Student: The target is Immunity protein 50 from Paenibacillus: MNKYKALISDFDQAKRNFGYLTSFNLSRGTEIEGFQVTLQITLAQSTFDYGEQLSITFTGVKDLEVGQLTGLICWLYLDITDISKDQLEDIRFKVVEYENDIFSLYCSQIAFEIIGQELM

The starting design is a 94-residue minibinder: RDLEELLRGPMSEEVHAELYRYAERLVARILGAEEKARRRLYNEIIVILVKLLGYAGASRAEIRSRERHLRSLAFDDNAEAFIRETEAVLAEVN

Where do they meet?

Tutor: All the structures and binding effects here are computed, and would take experiments to confirm. The site is mostly loops. Binder helices 3 and 4 surround target Phe48 with Val50, Arg60, Ile63 and Arg64, while binder Glu67 hydrogen-bonds to target Ser46 and Thr47. Helices 1 and 3 cover the target stretch from Gly71 to Trp75, and helix 3 also reaches the target's acidic Glu99 and Asp101. The end of helix 4 meets Arg16 on a target helix.

Student: What do S72D and A79P do in the first round?

Tutor: They rank about level with the start, which remains the working design. On helix 4, Ser72 hydrogen-bonds to target Arg16, and the negative Asp72 turns that into a salt bridge. Position 79, on helix 5, has no lasting target contact as alanine or proline. An added charge pair need not bring a net gain.

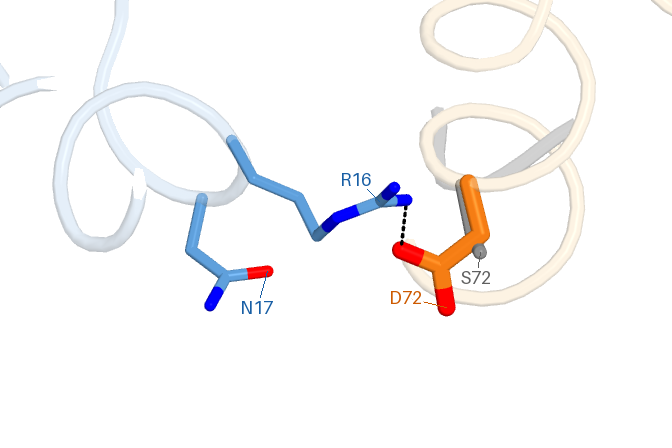
Binder replacement S72D beside target Arg16 and Asn17, with the old side chain gray, the new one orange and target residues blue. Dashes in these pictures mark polar contacts in a single prediction; some don't hold up in repeat predictions, and the text doesn't count them.

Student: How about K36M with R64D?

Tutor: That pair is predicted to bind far worse, and the binder cannot be placed reliably. Binder Lys36 and Arg64 form salt bridges with target Asp101 and Asp49, respectively. Both positive charges disappear, and Asp64 might also repel Asp49, though either replacement could be responsible.

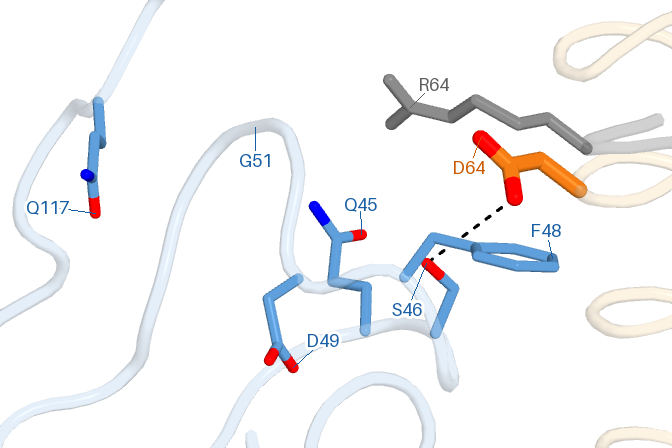
Binder replacement R64D near target Gln45, Ser46, Phe48 and Asp49.

Student: And D76S alone?

Tutor: It ranks worse, with an uncertain binding position. Asp76 on helix 4 forms a salt bridge with target Arg16. A short, neutral serine cannot supply that charge pairing, which probably explains the loss.

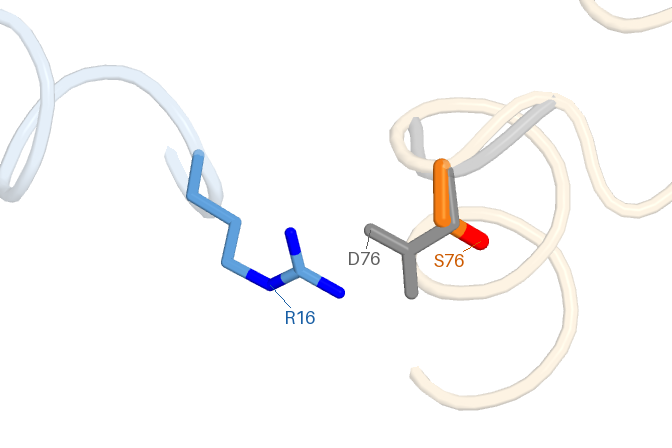
Binder replacement D76S, overlaid on the earlier design's pose, beside target Arg16.

Student: What follows from E44Q and E85A?

Tutor: Predicted binding is essentially unchanged, so neither is kept. Glu44 on helix 3 only grazes target Ile73, whereas the neutral Gln44 rests against it. Position 85 on helix 5 makes no steady contact either way. Meanwhile binder Arg40 and Arg64 lose packing against target Glu99 and Asp49, perhaps offsetting the new contact.

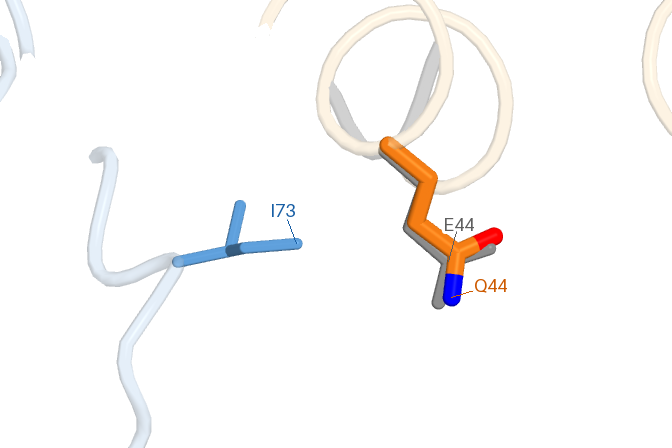
Binder replacement E44Q next to target Ile73.

Student: What about Y55A, R71I and F75Y together?

Tutor: This variant is predicted to bind far better and becomes the working design. On helix 4, Arg71 touches target Trp75, while Ile71 reaches both Trp75 and Tyr20. Binder Phe75 lies against target Lys15 and Arg16, while Tyr75 lies against Arg16, Trp75 and Tyr77. Binder Asn43 also shifts, hydrogen-bonding to the backbone of target Ile73 and Trp75. Position 55 on helix 3 has no steady contact before or after. Better coverage of the target's aromatic patch is a plausible cause, but no single replacement can take the credit.

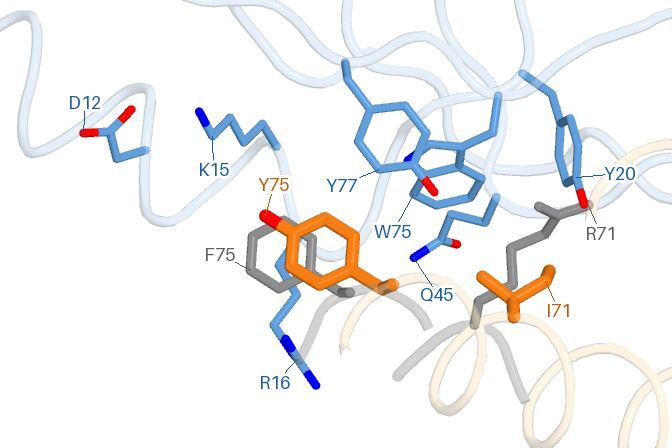
Binder replacements F75Y and R71I among target Lys15, Arg16, Tyr20, Trp75 and Tyr77.

Student: How do A55Y and Y75H fare?

Tutor: They are predicted to destabilize the complex greatly. Binder His75 hydrogen-bonds to target Trp75 and Tyr77 and still lies against them, but lacks tyrosine's contact with Arg16. Binder Arg40 and Arg64 also lose hydrogen bonds to the target backbone. The smaller ring may cover the patch less well, although an indirect effect of Tyr55, still without a steady contact, cannot be excluded.

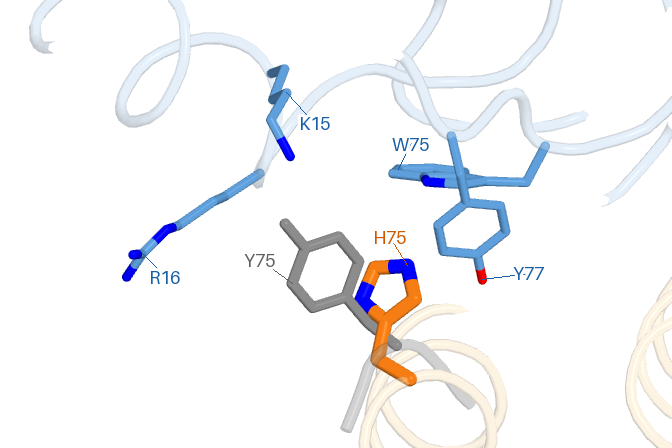
Binder replacement Y75H with target Lys15, Arg16, Trp75 and Tyr77.

Student: What happens with E4S, I63D and E67Y?

Tutor: The design ranks far worse, and no dependable arrangement emerges. In the working design, Glu4 on helix 1 hydrogen-bonds to the backbone of target Leu72, Ile63 leans on target Phe48, and Glu67 hydrogen-bonds to target Ser46 and Thr47. Serine may be too short, aspartate too polar for the ring, and tyrosine a poor substitute for a carboxylate.

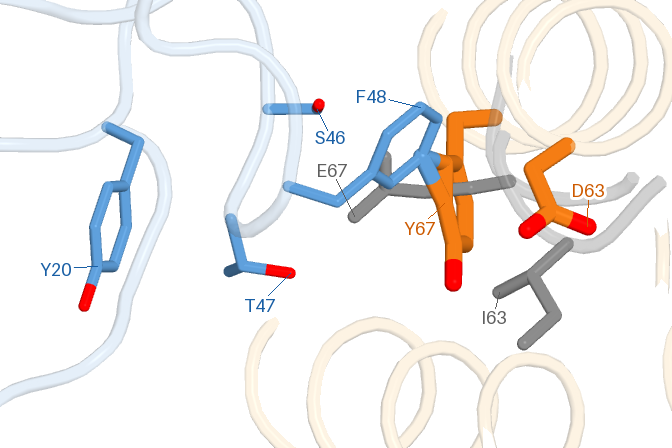
Binder replacements E67Y and I63D near target Tyr20, Ser46, Thr47 and Phe48.

Student: And the round with R40Y, R64I and I71V?

Tutor: Predicted binding is much worse, with the placement unresolved. Binder Arg40 and Arg64 hydrogen-bond to the backbone of target Glu99 and Gln45, respectively. Isoleucine's side chain cannot make such a bond, tyrosine has a different reach, and Val71 offers target Tyr20 and Trp75 less surface. Any of these could contribute.

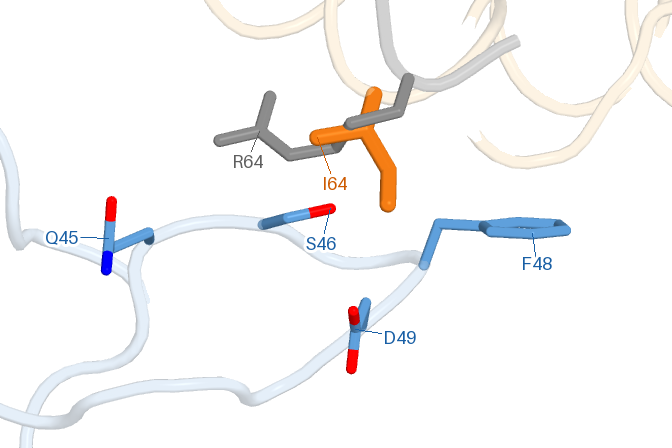
Binder replacement R64I beside target Gln45, Ser46, Phe48 and Asp49.

Student: Where do E35Y, N43L and D76E lead?

Tutor: To a far worse rank, without a trustworthy structure. Leucine cannot reproduce the hydrogen bonds from binder Asn43 to the target backbone, and the longer Glu76 may fit target Arg16 differently. Replacing binder Glu35 removes a negative charge near target Glu99, but any benefit is hidden in the combination.

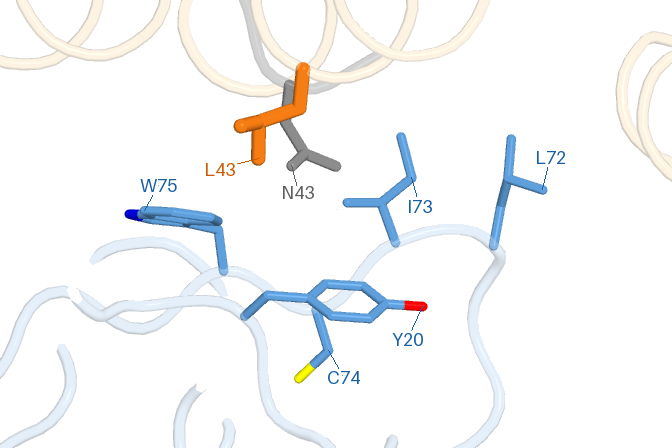
Binder replacement N43L among target Tyr20, Leu72, Ile73, Cys74 and Trp75.

Student: What is the effect of A56S with I71R?

Tutor: The pair is predicted to destabilize the complex severely, leaving its geometry unclear. Ala56 on helix 3 has no steady target contact, whereas Ile71 sits against target Tyr20 and Trp75. Bringing back a long, charged arginine there is the likelier cause, though Ser56 is not tested separately.

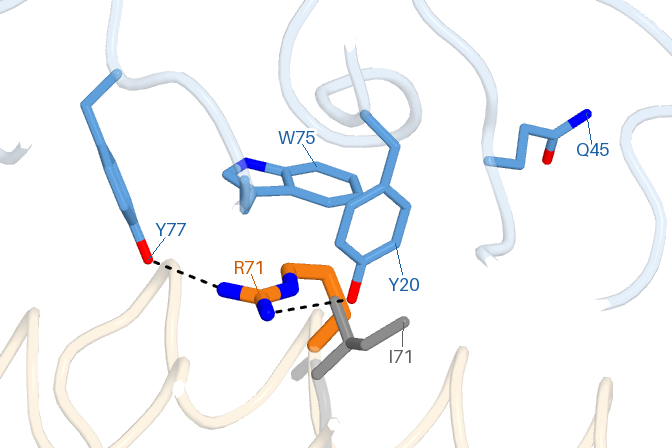
Binder replacement I71R near target Tyr20, Gln45, Trp75 and Tyr77.

Student: How about R60A, S72G and Y75D?

Tutor: They rank far worse, and the new contacts cannot be read reliably. Beforehand, binder Arg60 only brushes target Phe48 and Asp49, and Ser72 has no steady partner. Aspartate removes the Tyr75 ring that spans target Arg16, Trp75 and Tyr77, which may matter most, but glycine could also loosen helix 4.

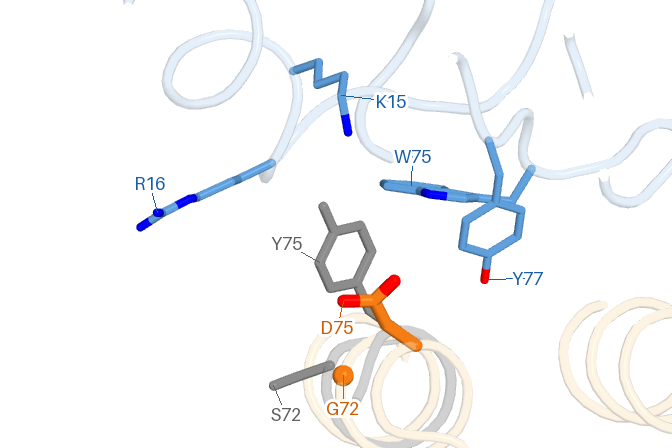
Binder replacements Y75D and S72G beside target Lys15, Arg16, Trp75 and Tyr77.

Student: What does R40K do?

Tutor: It leaves the ranking about where it is, and is not adopted. Arg40 on helix 3 hydrogen-bonds to the backbone of target Glu99, while Lys40 keeps the charge but finds no regular partner. That bond therefore seems dispensable.

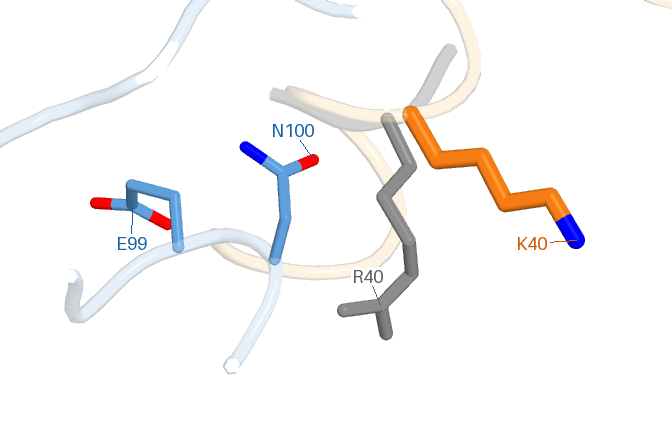
Binder replacement R40K next to target Glu99 and Asn100.

Student: And V50Q?

Tutor: This single replacement is predicted to bind far worse, with no settled position on the target. Val50 on helix 3 presses against target Phe48. Glutamine is longer and polar, so it probably fits badly where a compact hydrophobic side chain meets the ring.

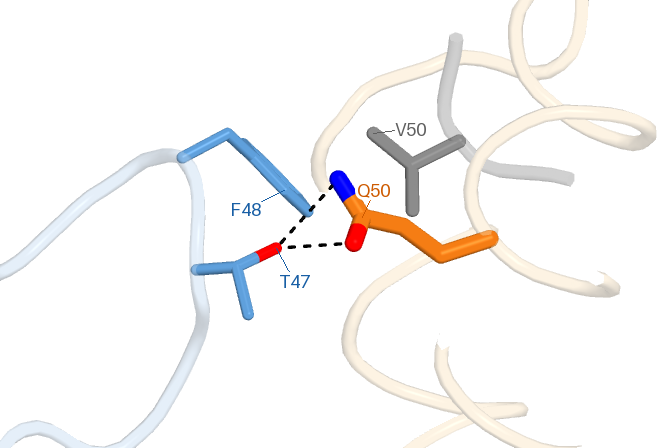
Binder replacement V50Q beside target Thr47 and Phe48.

Student: What comes of N43Y?

Tutor: A large predicted destabilization, and no credible docked structure. Binder Asn43 nestles against target Cys74 and hydrogen-bonds to the backbone on either side. A bulky tyrosine likely crowds that loop and cannot bond from the same short distance.

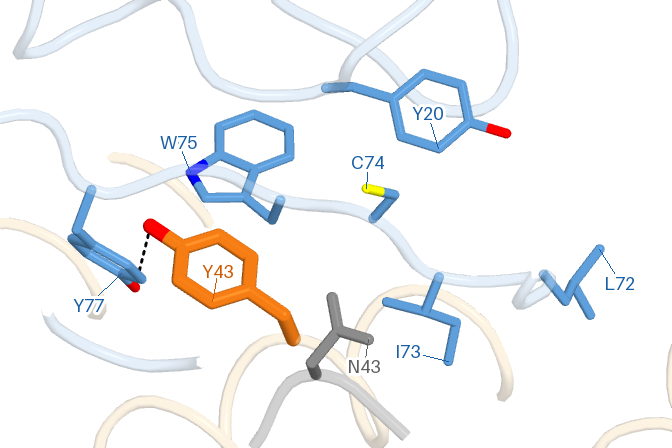
Binder replacement N43Y among target Tyr20, Ile73, Cys74, Trp75 and Tyr77.

Student: How does the round with E44D, I63K and Y75M go?

Tutor: It ranks far worse, and its binding mode is uncertain. In the working design, Glu44 contacts target Leu72, Ile63 contacts target Phe48, and Tyr75 covers the aromatic patch. Shortening the first, charging the second and removing the ring from the third could each weaken packing.

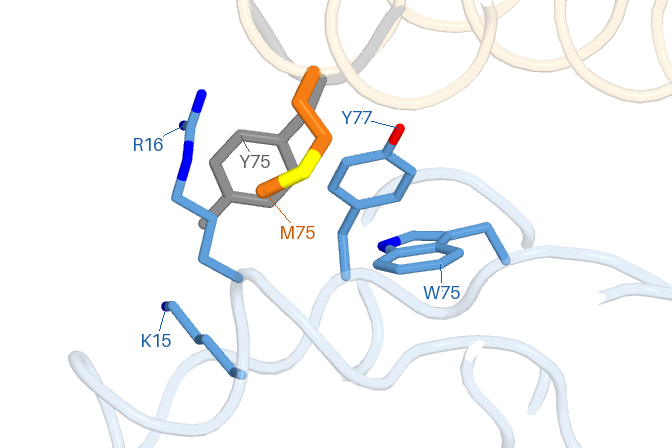
Binder replacement Y75M, overlaid on the earlier design's pose, with target Lys15, Arg16, Trp75 and Tyr77.

Student: What about N43D with S72D?

Tutor: Together they are predicted to stabilize the complex, and both enter the working design. Binder Asp43, similar in size to asparagine, keeps the contact with target Cys74 and the bond to Trp75's backbone, but loses the bond to Ile73. Binder Asp72 just reaches target Arg16, where Ser72 has no steady contact. Binder Val47 gains contact with target Thr47, while Arg40 and Arg64 lose their bonds to the target backbone. These contacts do not clearly explain the gain. Attraction to Arg16 may help, though S72D brings no advantage in its earlier pairing with A79P.

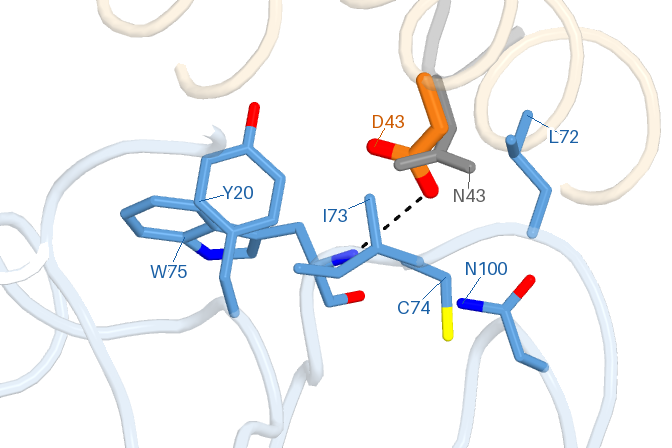
Binder replacement N43D near target Leu72, Ile73, Cys74, Trp75 and Asn100.

Student: How does I63M fare?

Tutor: It is predicted to bind better and joins the working design. Both isoleucine and methionine rest against target Phe48 from helix 4, but the unbranched, flexible methionine may follow the ring more closely. The neighbouring binder Arg64 also trades its contact with target Gln45 for packing and a salt bridge with Asp49, which could contribute.

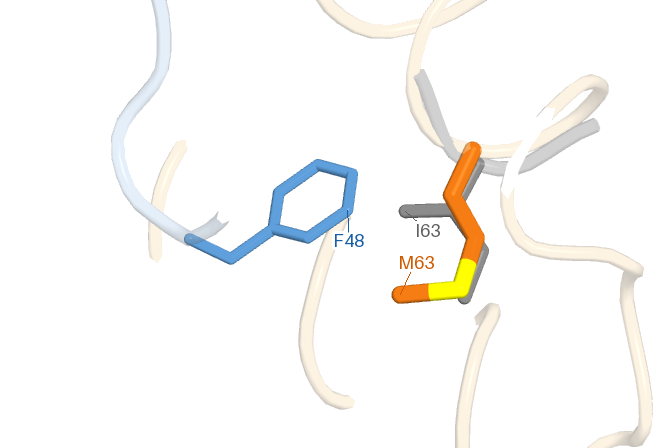
Binder replacement I63M beside target Phe48.

Student: And R60Y?

Tutor: The rank hardly moves, so Arg60 stays. Arginine already lies against target Phe48. Binder Tyr60 retains that contact and adds packing and a hydrogen bond with target Asp49. The extra contacts bring no evident advantage, suggesting that either side chain serves here.

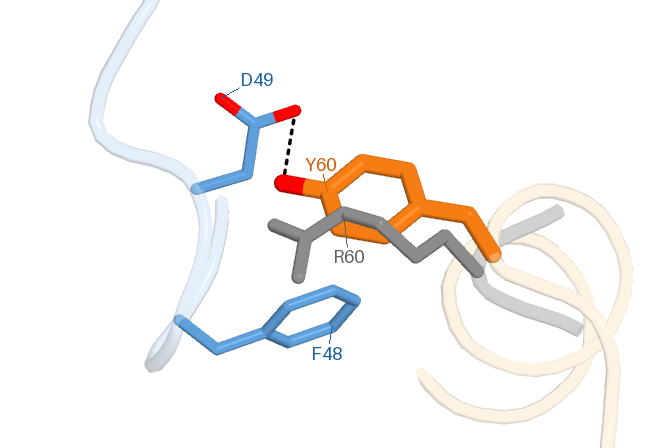
Binder replacement R60Y with target Phe48 and Asp49.

Student: Which design is best overall?

Tutor: The one carrying N43D, Y55A, I63M, R71I, S72D and F75Y. It ranks far better than the start, and its interface is predicted with confidence: RDLEELLRGPMSEEVHAELYRYAERLVARILGAEEKARRRLYDEIIVILVKLLGAAGASRAEMRSRERHLIDLAYDDNAEAFIRETEAVLAEVN

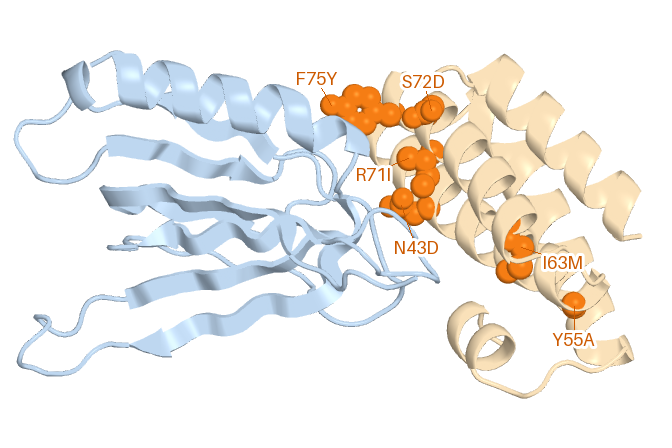
The whole final complex, with the target pale blue, the binder pale orange and side chains that differ from the start as orange spheres.

Student: What does this target want from a binder?

Tutor: The predictions favor hydrophobic cover for two aromatic areas. Target Phe48 suits a compact valine at binder position 50 and methionine at 63. Target Tyr20, Trp75 and Tyr77 suit binder Ile71 and Tyr75, though that evidence comes from combined replacements. Between these areas, binder position 43 does best with a short polar side chain, aspartate or asparagine, that bonds to the target backbone.

Around them, the favored design pairs binder Asp76 with target Arg16, binder Lys36 and Arg39 with target Asp101 and Glu99, and binder Arg64 with target Asp49. Binder Glu67 hydrogen-bonds to target Ser46 and Thr47. There is some freedom at binder positions 40 and 60, which accept lysine and tyrosine, respectively.

The clearest things to avoid in the binder are glutamine at 50, a bulky ring at 43 and losing the acid at 76. Less directly, the predictions also disfavor a charge at 63 or 71, and giving up the tyrosine at 75.